Mutating a minibinder against a Bacteroidota four helix bundle protein

The target is a four helix bundle protein from Bacteroidota: MRDYKKLEVWNMAVDLSVEVYQATSVFPKSELYGITSQIQRAVISIPSNISEGVGRETEKQFSQYLHFAYGFACELETQLIIANRLEHLSDDSFNSITEKLIHLQKKIFNLNKLLNKQS

The starting binder is: ARISLEDARKFADALLAAIEAEPDGDPDDISDYIWVAEHLVEDFLEENDDEETKAYREKFRRKLDRLRARL

Backbone model:
Amino acid sequence: MRDYKKLEVWNMAVDLSVEVYQATSVFPKSELYGITSQIQRAVISIPSNISEGVGRETEKQFSQYLHFAYGFACELETQLIIANRLEHLSDDSFNSITEKLIHLQKKIFNLNKLLNKQS
Amino acid sequence: ARISLEDARKFADALLAAIEAEPDGDPDDISDYIWVAEHLVEDFLEENDDEETKAYREKFRRKLDRLRARL
């Protein structure tokens, strides 16, 4: 049985999700169903798609779910930029979170590249 | 049926070669690559009980263990 909880990339995505939830918890209530909700949905989707891919039967299916996870990581990056320009997210929090997010993007991309080397 | 045994061995060898080509990579990345190699390839190889497949599976596992030990 494949245990996705042993993957470092999955653990990094979960840790980032917790950090993003904490950072967005102080956003104005006017954003509760706006950008706060969108950011939180996007960040959770990253580890969710990694684990979904691990549960699939083929490397091709796993690769497709890594591609989805990468897409949500890019969506999240855009939303964090917007939140920072709206001054909901401080420069320090933005820089810390996006540095981790960019590293996560690279890890997802490289893992997917490994799966596709024999295409 | 998924893929042929020959295709599974080619995929396994290519995966090991790709992992070995990154000796200076981030240890966490290499660990994930080894995990993926172990679980994707061994499932394919376990579908066959012949002696050649069993021998290859042991060779593959030994190579993964050597890579893991270098972390």

Every structure and outcome here is a computer prediction of the interface, and none comes from an experiment.

What happens when the binder takes A14E, Y33D and E42I? Computed binding goes down, and no reliable pose emerges. Y33, on the binder's second helix, lay against target N110, L111 and L114. A charged aspartate probably suits those leucines poorly, though the other mutations may contribute.

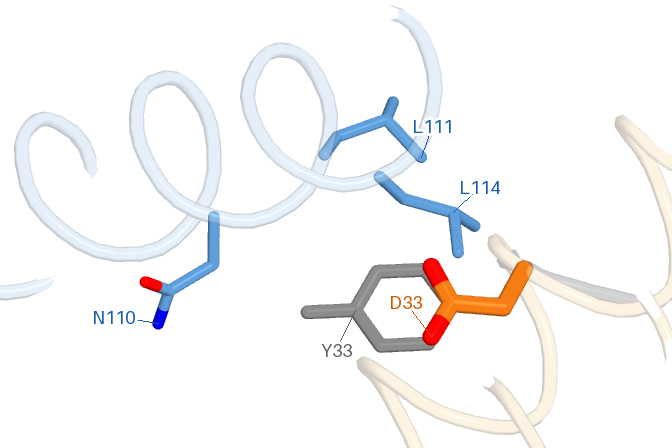
Y33D beside target N110, L111 and L114, with the old side chain gray, the new one orange and target residues blue. Dashes in these pictures mark polar contacts in a single prediction; the description keeps to bonds found in a majority of the models.

Do the conservative mutations L15I and D32E fare differently? They underperform badly in silico, leaving the placement uncertain. L15, on the binder's first helix, touched target L114, while D32 hydrogen bonded to the backbone of target E8 and V9. Glutamate keeps the charge but may be too long for those bonds.

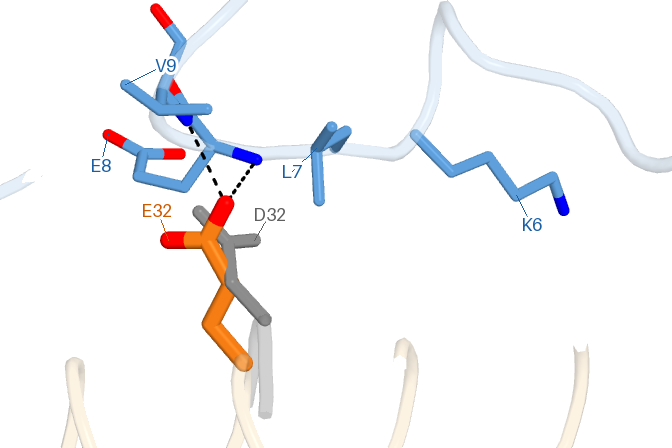
D32E near target K6, L7, E8 and V9.

How about L15Q, I19L and Y33G? The calculation strongly disfavors them and settles on no pose. All three original residues touched target L114, I19 only lightly. A polar glutamine and the loss of the ring plausibly strip away that leucine's hydrophobic cover.

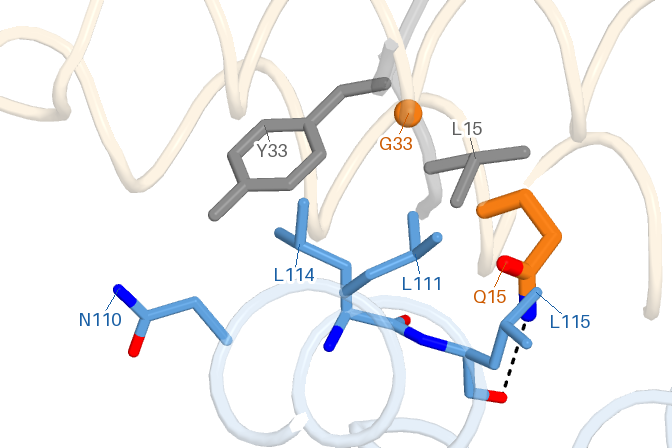
Y33G and L15Q near target N110, L111, L114 and L115.

Can the binder accept R2Y, F11K and D32Y? This variant is far inferior by the score, with no dependable placement. Binder R2 had no steady contact, but F11 rested on target E59. Lysine could complement that glutamate, yet tyrosine may be too bulky for the backbone site D32 occupied.

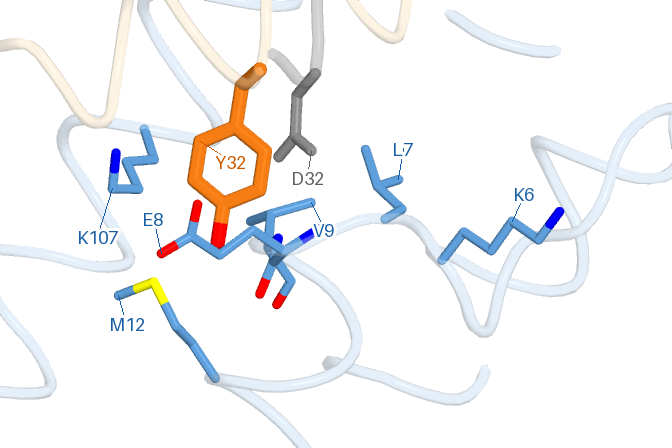
D32Y near target L7, E8, V9 and K107.

What follows from trimming the second helix with Y33F and V36A? Computed binding drops sharply, and the pose becomes unclear. Y33 loses only its hydroxyl, while V36, which met target F62 and L111, loses two methyl groups. Either could matter, and this trial cannot separate them.

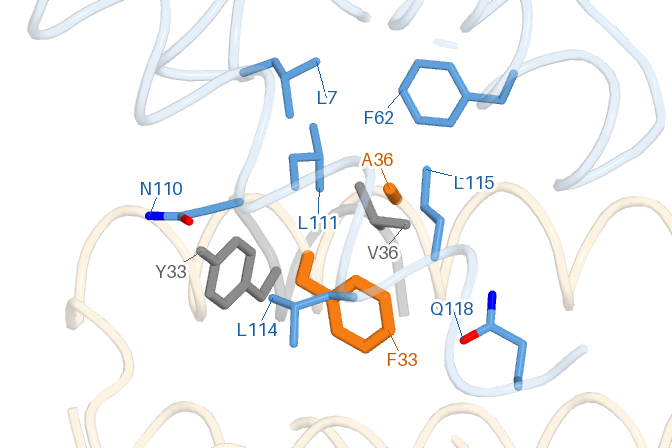
Y33F and V36A near target F62, N110, L111 and L114.

Would D29L and D50T help? The pair underperforms in silico and cannot be placed with confidence. D29, early in the binder's second helix, formed a salt bridge with target K107, which leucine cannot do. D50 sits in a loop without steady target contact.

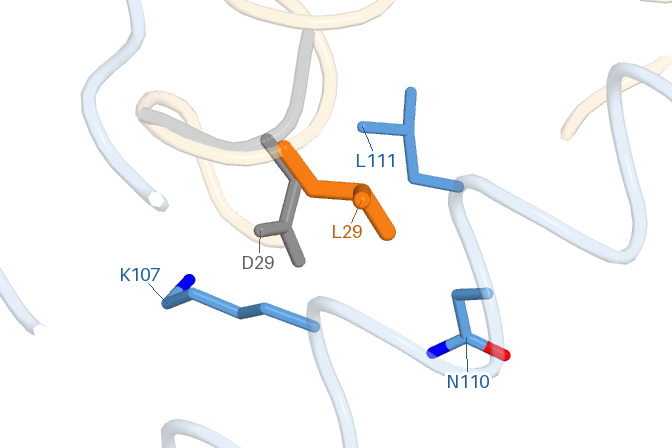
D29L beside target K107, N110 and L111.

And if D29L comes with L67I? The calculation disfavors this heavily, again without a clear pose. L67, on the binder's third helix, had no lasting hold on the target, so the contacts point to the missing K107 bridge but do not explain the steeper fall.

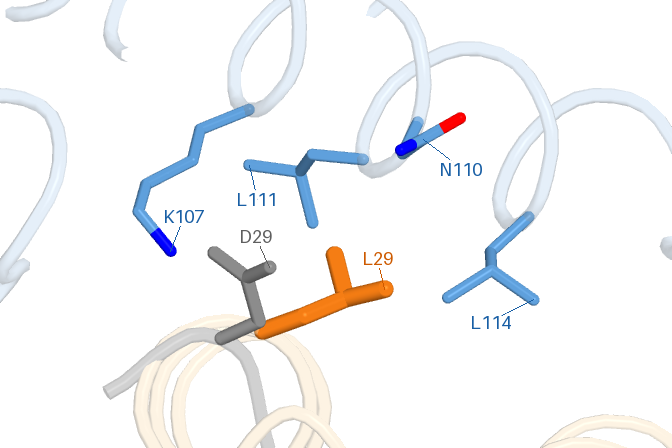
D29L near target K107, N110, L111 and L114.

How do A14T and Y33M compare with the current lead? They are inferior by the score, and their position is unresolved. Binder A14 only grazed target Q118. Methionine is hydrophobic, but its flexible chain may cover target L111 and L114 less well than a flat ring.

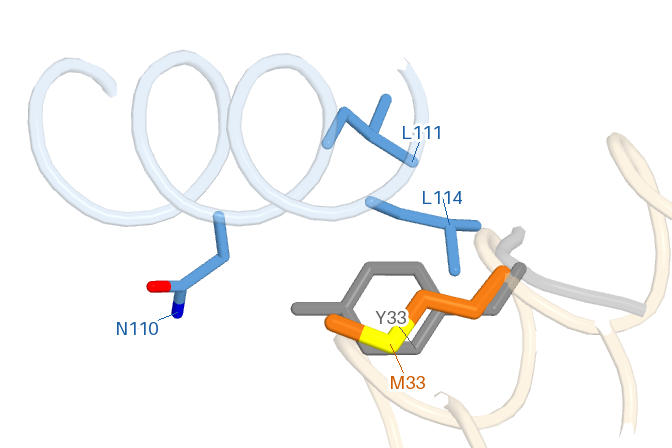
Y33M against target N110, L111 and L114.

What do A18G, D26E and Y33L bring? Computed binding declines, with no trustworthy pose. Binder A18 brushed target L114 and K117, and loop residue D26 paired with target K107. Glycine may loosen the first helix, glutamate lengthens the bridging side chain, and leucine removes the ring, so the cause is ambiguous.

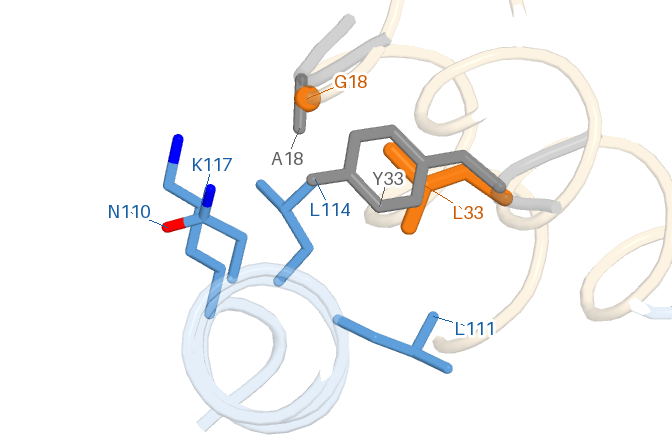
Y33L and A18G near target N110, L111, L114 and K117.

Is there room for D32W, W35I and H39D? The set performs much worse in silico and finds no convincing placement. Binder W35 spanned target R2, D3, L7 and V54, and H39 leaned on target R2. Isoleucine probably cannot fill that space, while tryptophan lacks the carboxylate D32 offered the target's backbone.

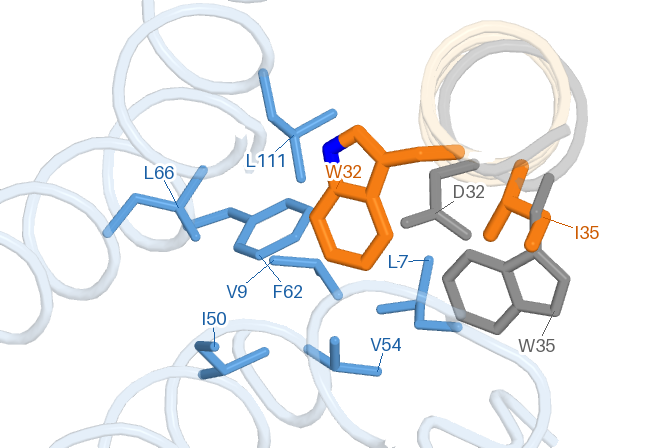
D32W and W35I, laid onto the earlier design's pose, near target L7, V9, V54 and F62.

What if Y33L is paired with A18W? The result is far inferior by the score, its pose undetermined. Beyond the lost ring, tryptophan may crowd target L114 and K117, which the binder's small alanine only just reached.

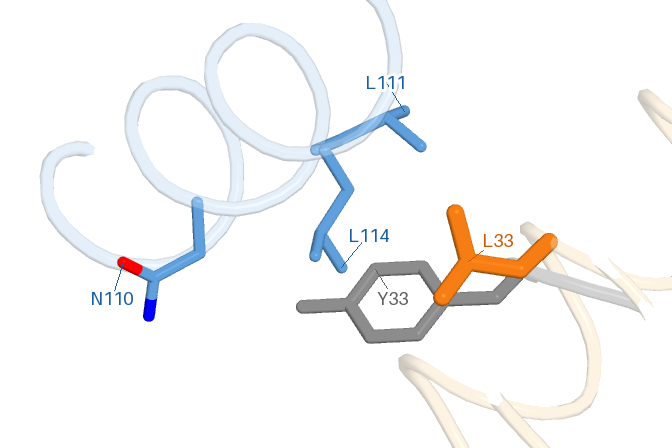
Y33L beside target N110, L111 and L114.

Where do D32V, Y33E and D43E lead? Computed binding falls steeply, and no placement is credible. Valine cannot supply D32's side-chain hydrogen bonds, and Y33E puts charge where the target presents leucines. D43E retains the charge that paired with target R2, but with a longer reach.

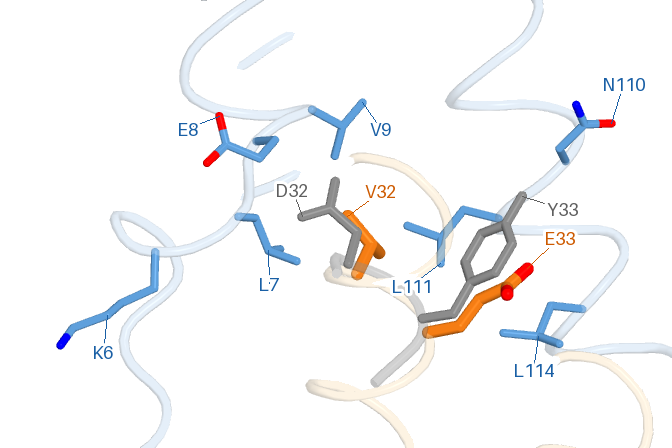
D32V and Y33E, laid onto the earlier design's pose, near target E8, V9, L111 and L114.

How does the binder handle L40I, D43P and R68K? The calculation disfavors them and leaves the pose in doubt. L40 lay against target E59, while R68 had no steady partner. Proline forfeits D43's salt bridge with target R2 and may distort the second helix.

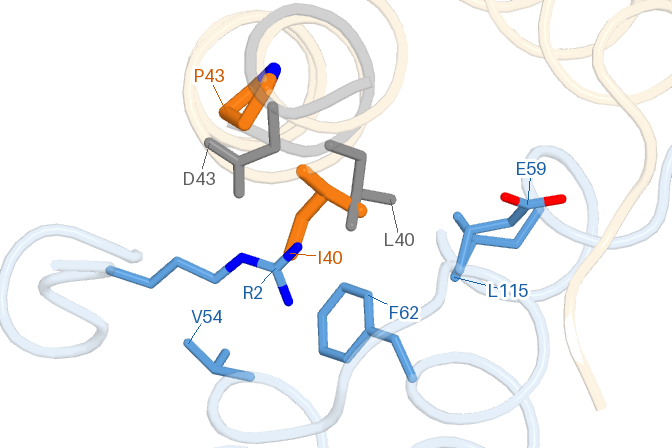
L40I and D43P near target R2, V54, E59 and F62.

Does D29L behave differently alongside R2N? It again underperforms in silico, without a settled pose. Binder R2 made no regular target contact. D29L has now lost with three different partners from outside the interface, suggesting that the acid facing target K107 matters.

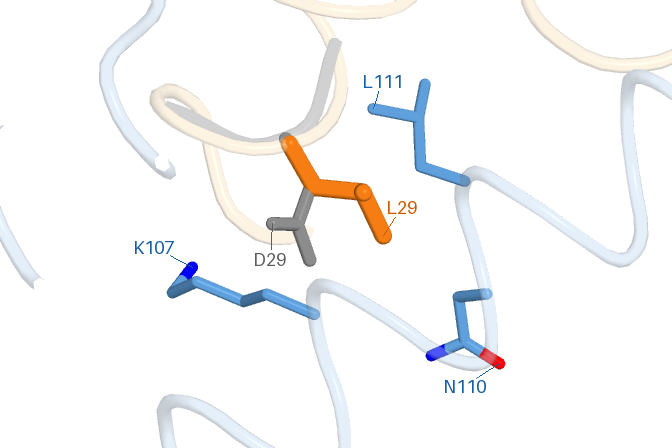
D29L next to target K107, N110 and L111.

What comes of A14E, P23L and F44R? Computed binding goes up, and this becomes the current lead. On the binder's second helix, F44 hardly reached target E57 and E59, whereas arginine forms a salt bridge with E59 and a hydrogen bond to Q118. A positive charge seems well suited to this acidic patch, though it is not tested alone. Binder E14 and L23 make no steady contacts. Elsewhere, binder F11 leaves E59, and V36 trades target F62 for L115.

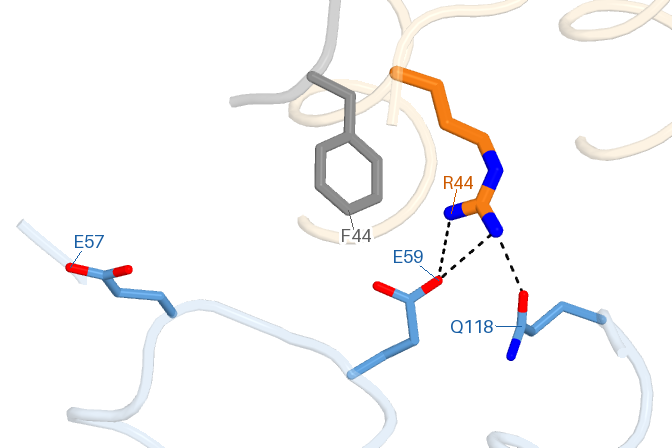
F44R near target E57, E59 and Q118.

What about adding K10R and L15V to the binder's first helix? They outperform the current lead by a wide margin in silico and are carried forward. Position 10 has no steady contact before or after, and valine touches target L114 as leucine did. Meanwhile binder E14 reaches target K117, D26 releases K107, and D28 moves from the like-charged E8 to hydrogen bond with H103. The smaller valine may allow a better seating, which would fit the earlier losses with the larger isoleucine and glutamine, but K10R could contribute.

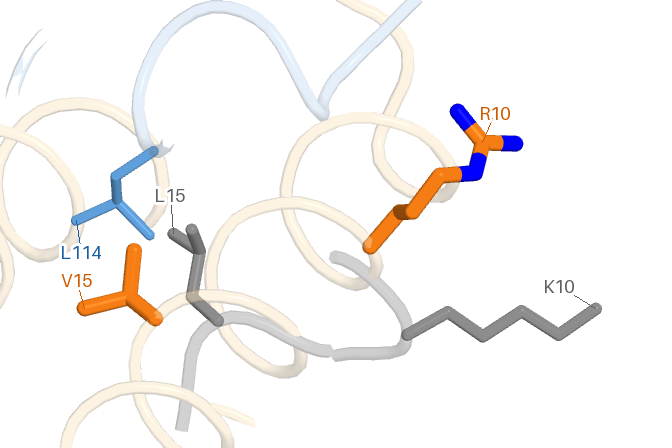
L15V and K10R, with target L114.

Can the current lead take D29Y, Y33M and L40P? The calculation strongly disfavors the combination. Binder Y29 packs against target K107 and L111, giving up aspartate's salt bridge to K107 and hydrogen bond to N110. M33 still touches L111 and L114. P40 keeps target E59 but loses R2 and F62, and may bend the helix. Binder D28 also slips from H103 back toward E8.

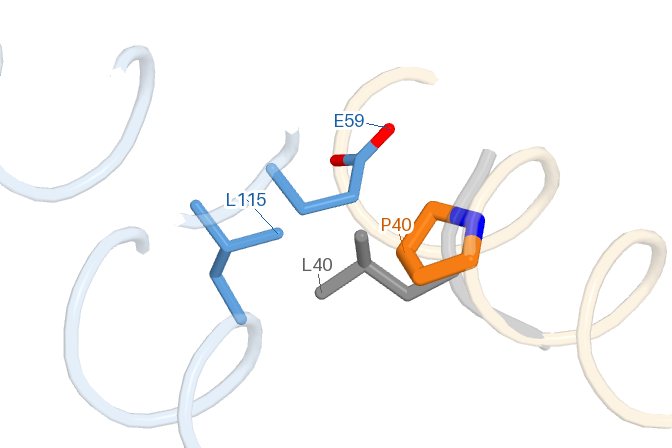
L40P near target E59 and L115, with the old binder laid onto the new pose.

How do A18S and Y33N turn out? Computed binding goes down substantially. Binder S18 gains a hydrogen bond to target K117, but the small, polar N33 keeps only L114, losing L111. Binder V15 comes off L114, E14 off K117, and D28 returns toward E8. The new bond apparently cannot offset the lost packing.

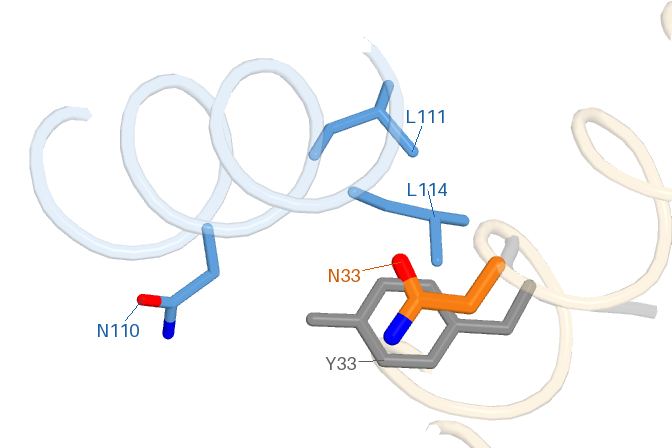
Y33N beside target N110, L111 and L114.

The best design carries K10R, A14E, L15V, P23L and F44R, and is far superior to the start by the score, with a confidently predicted interface: ARISLEDARRFADEVLAAIEAELDGDPDDISDYIWVAEHLVEDRLEENDDEETKAYREKFRRKLDRLRARL

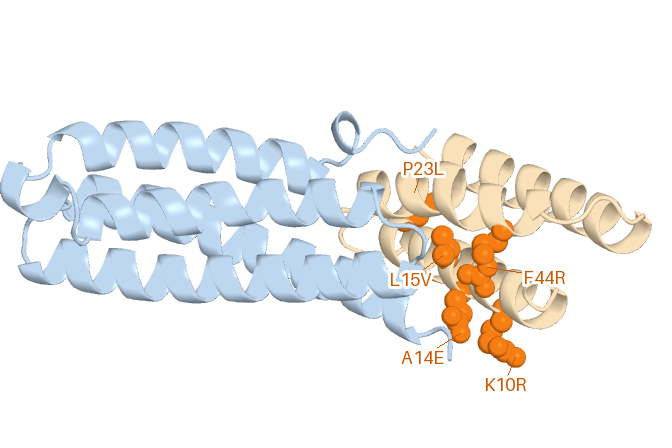
The final complex, with the target pale blue, the binder pale orange and side chains that differ from the start as orange spheres.

The predictions favor a binder whose second helix carries most of the interface. Binder Y33 and V36, helped by F11 and a compact V15, supply hydrophobic cover for target L111, L114 and L115. The broad ring of binder W35 lies against target L7, V54 and F62, with L40 also reaching F62.

Around this core, they favor matched polar groups: binder D32 on the backbone of target E8 and V9, D29 facing K107 and N110, D28 at H103, D43 opposite R2, and R44 opposite E59.

They argue against replacing D29, D32 or Y33, placing proline in the second helix, or letting D28 sit beside target E8. Since mutations always came in groups, these preferences remain inferences, best supported at positions where several different variants lost.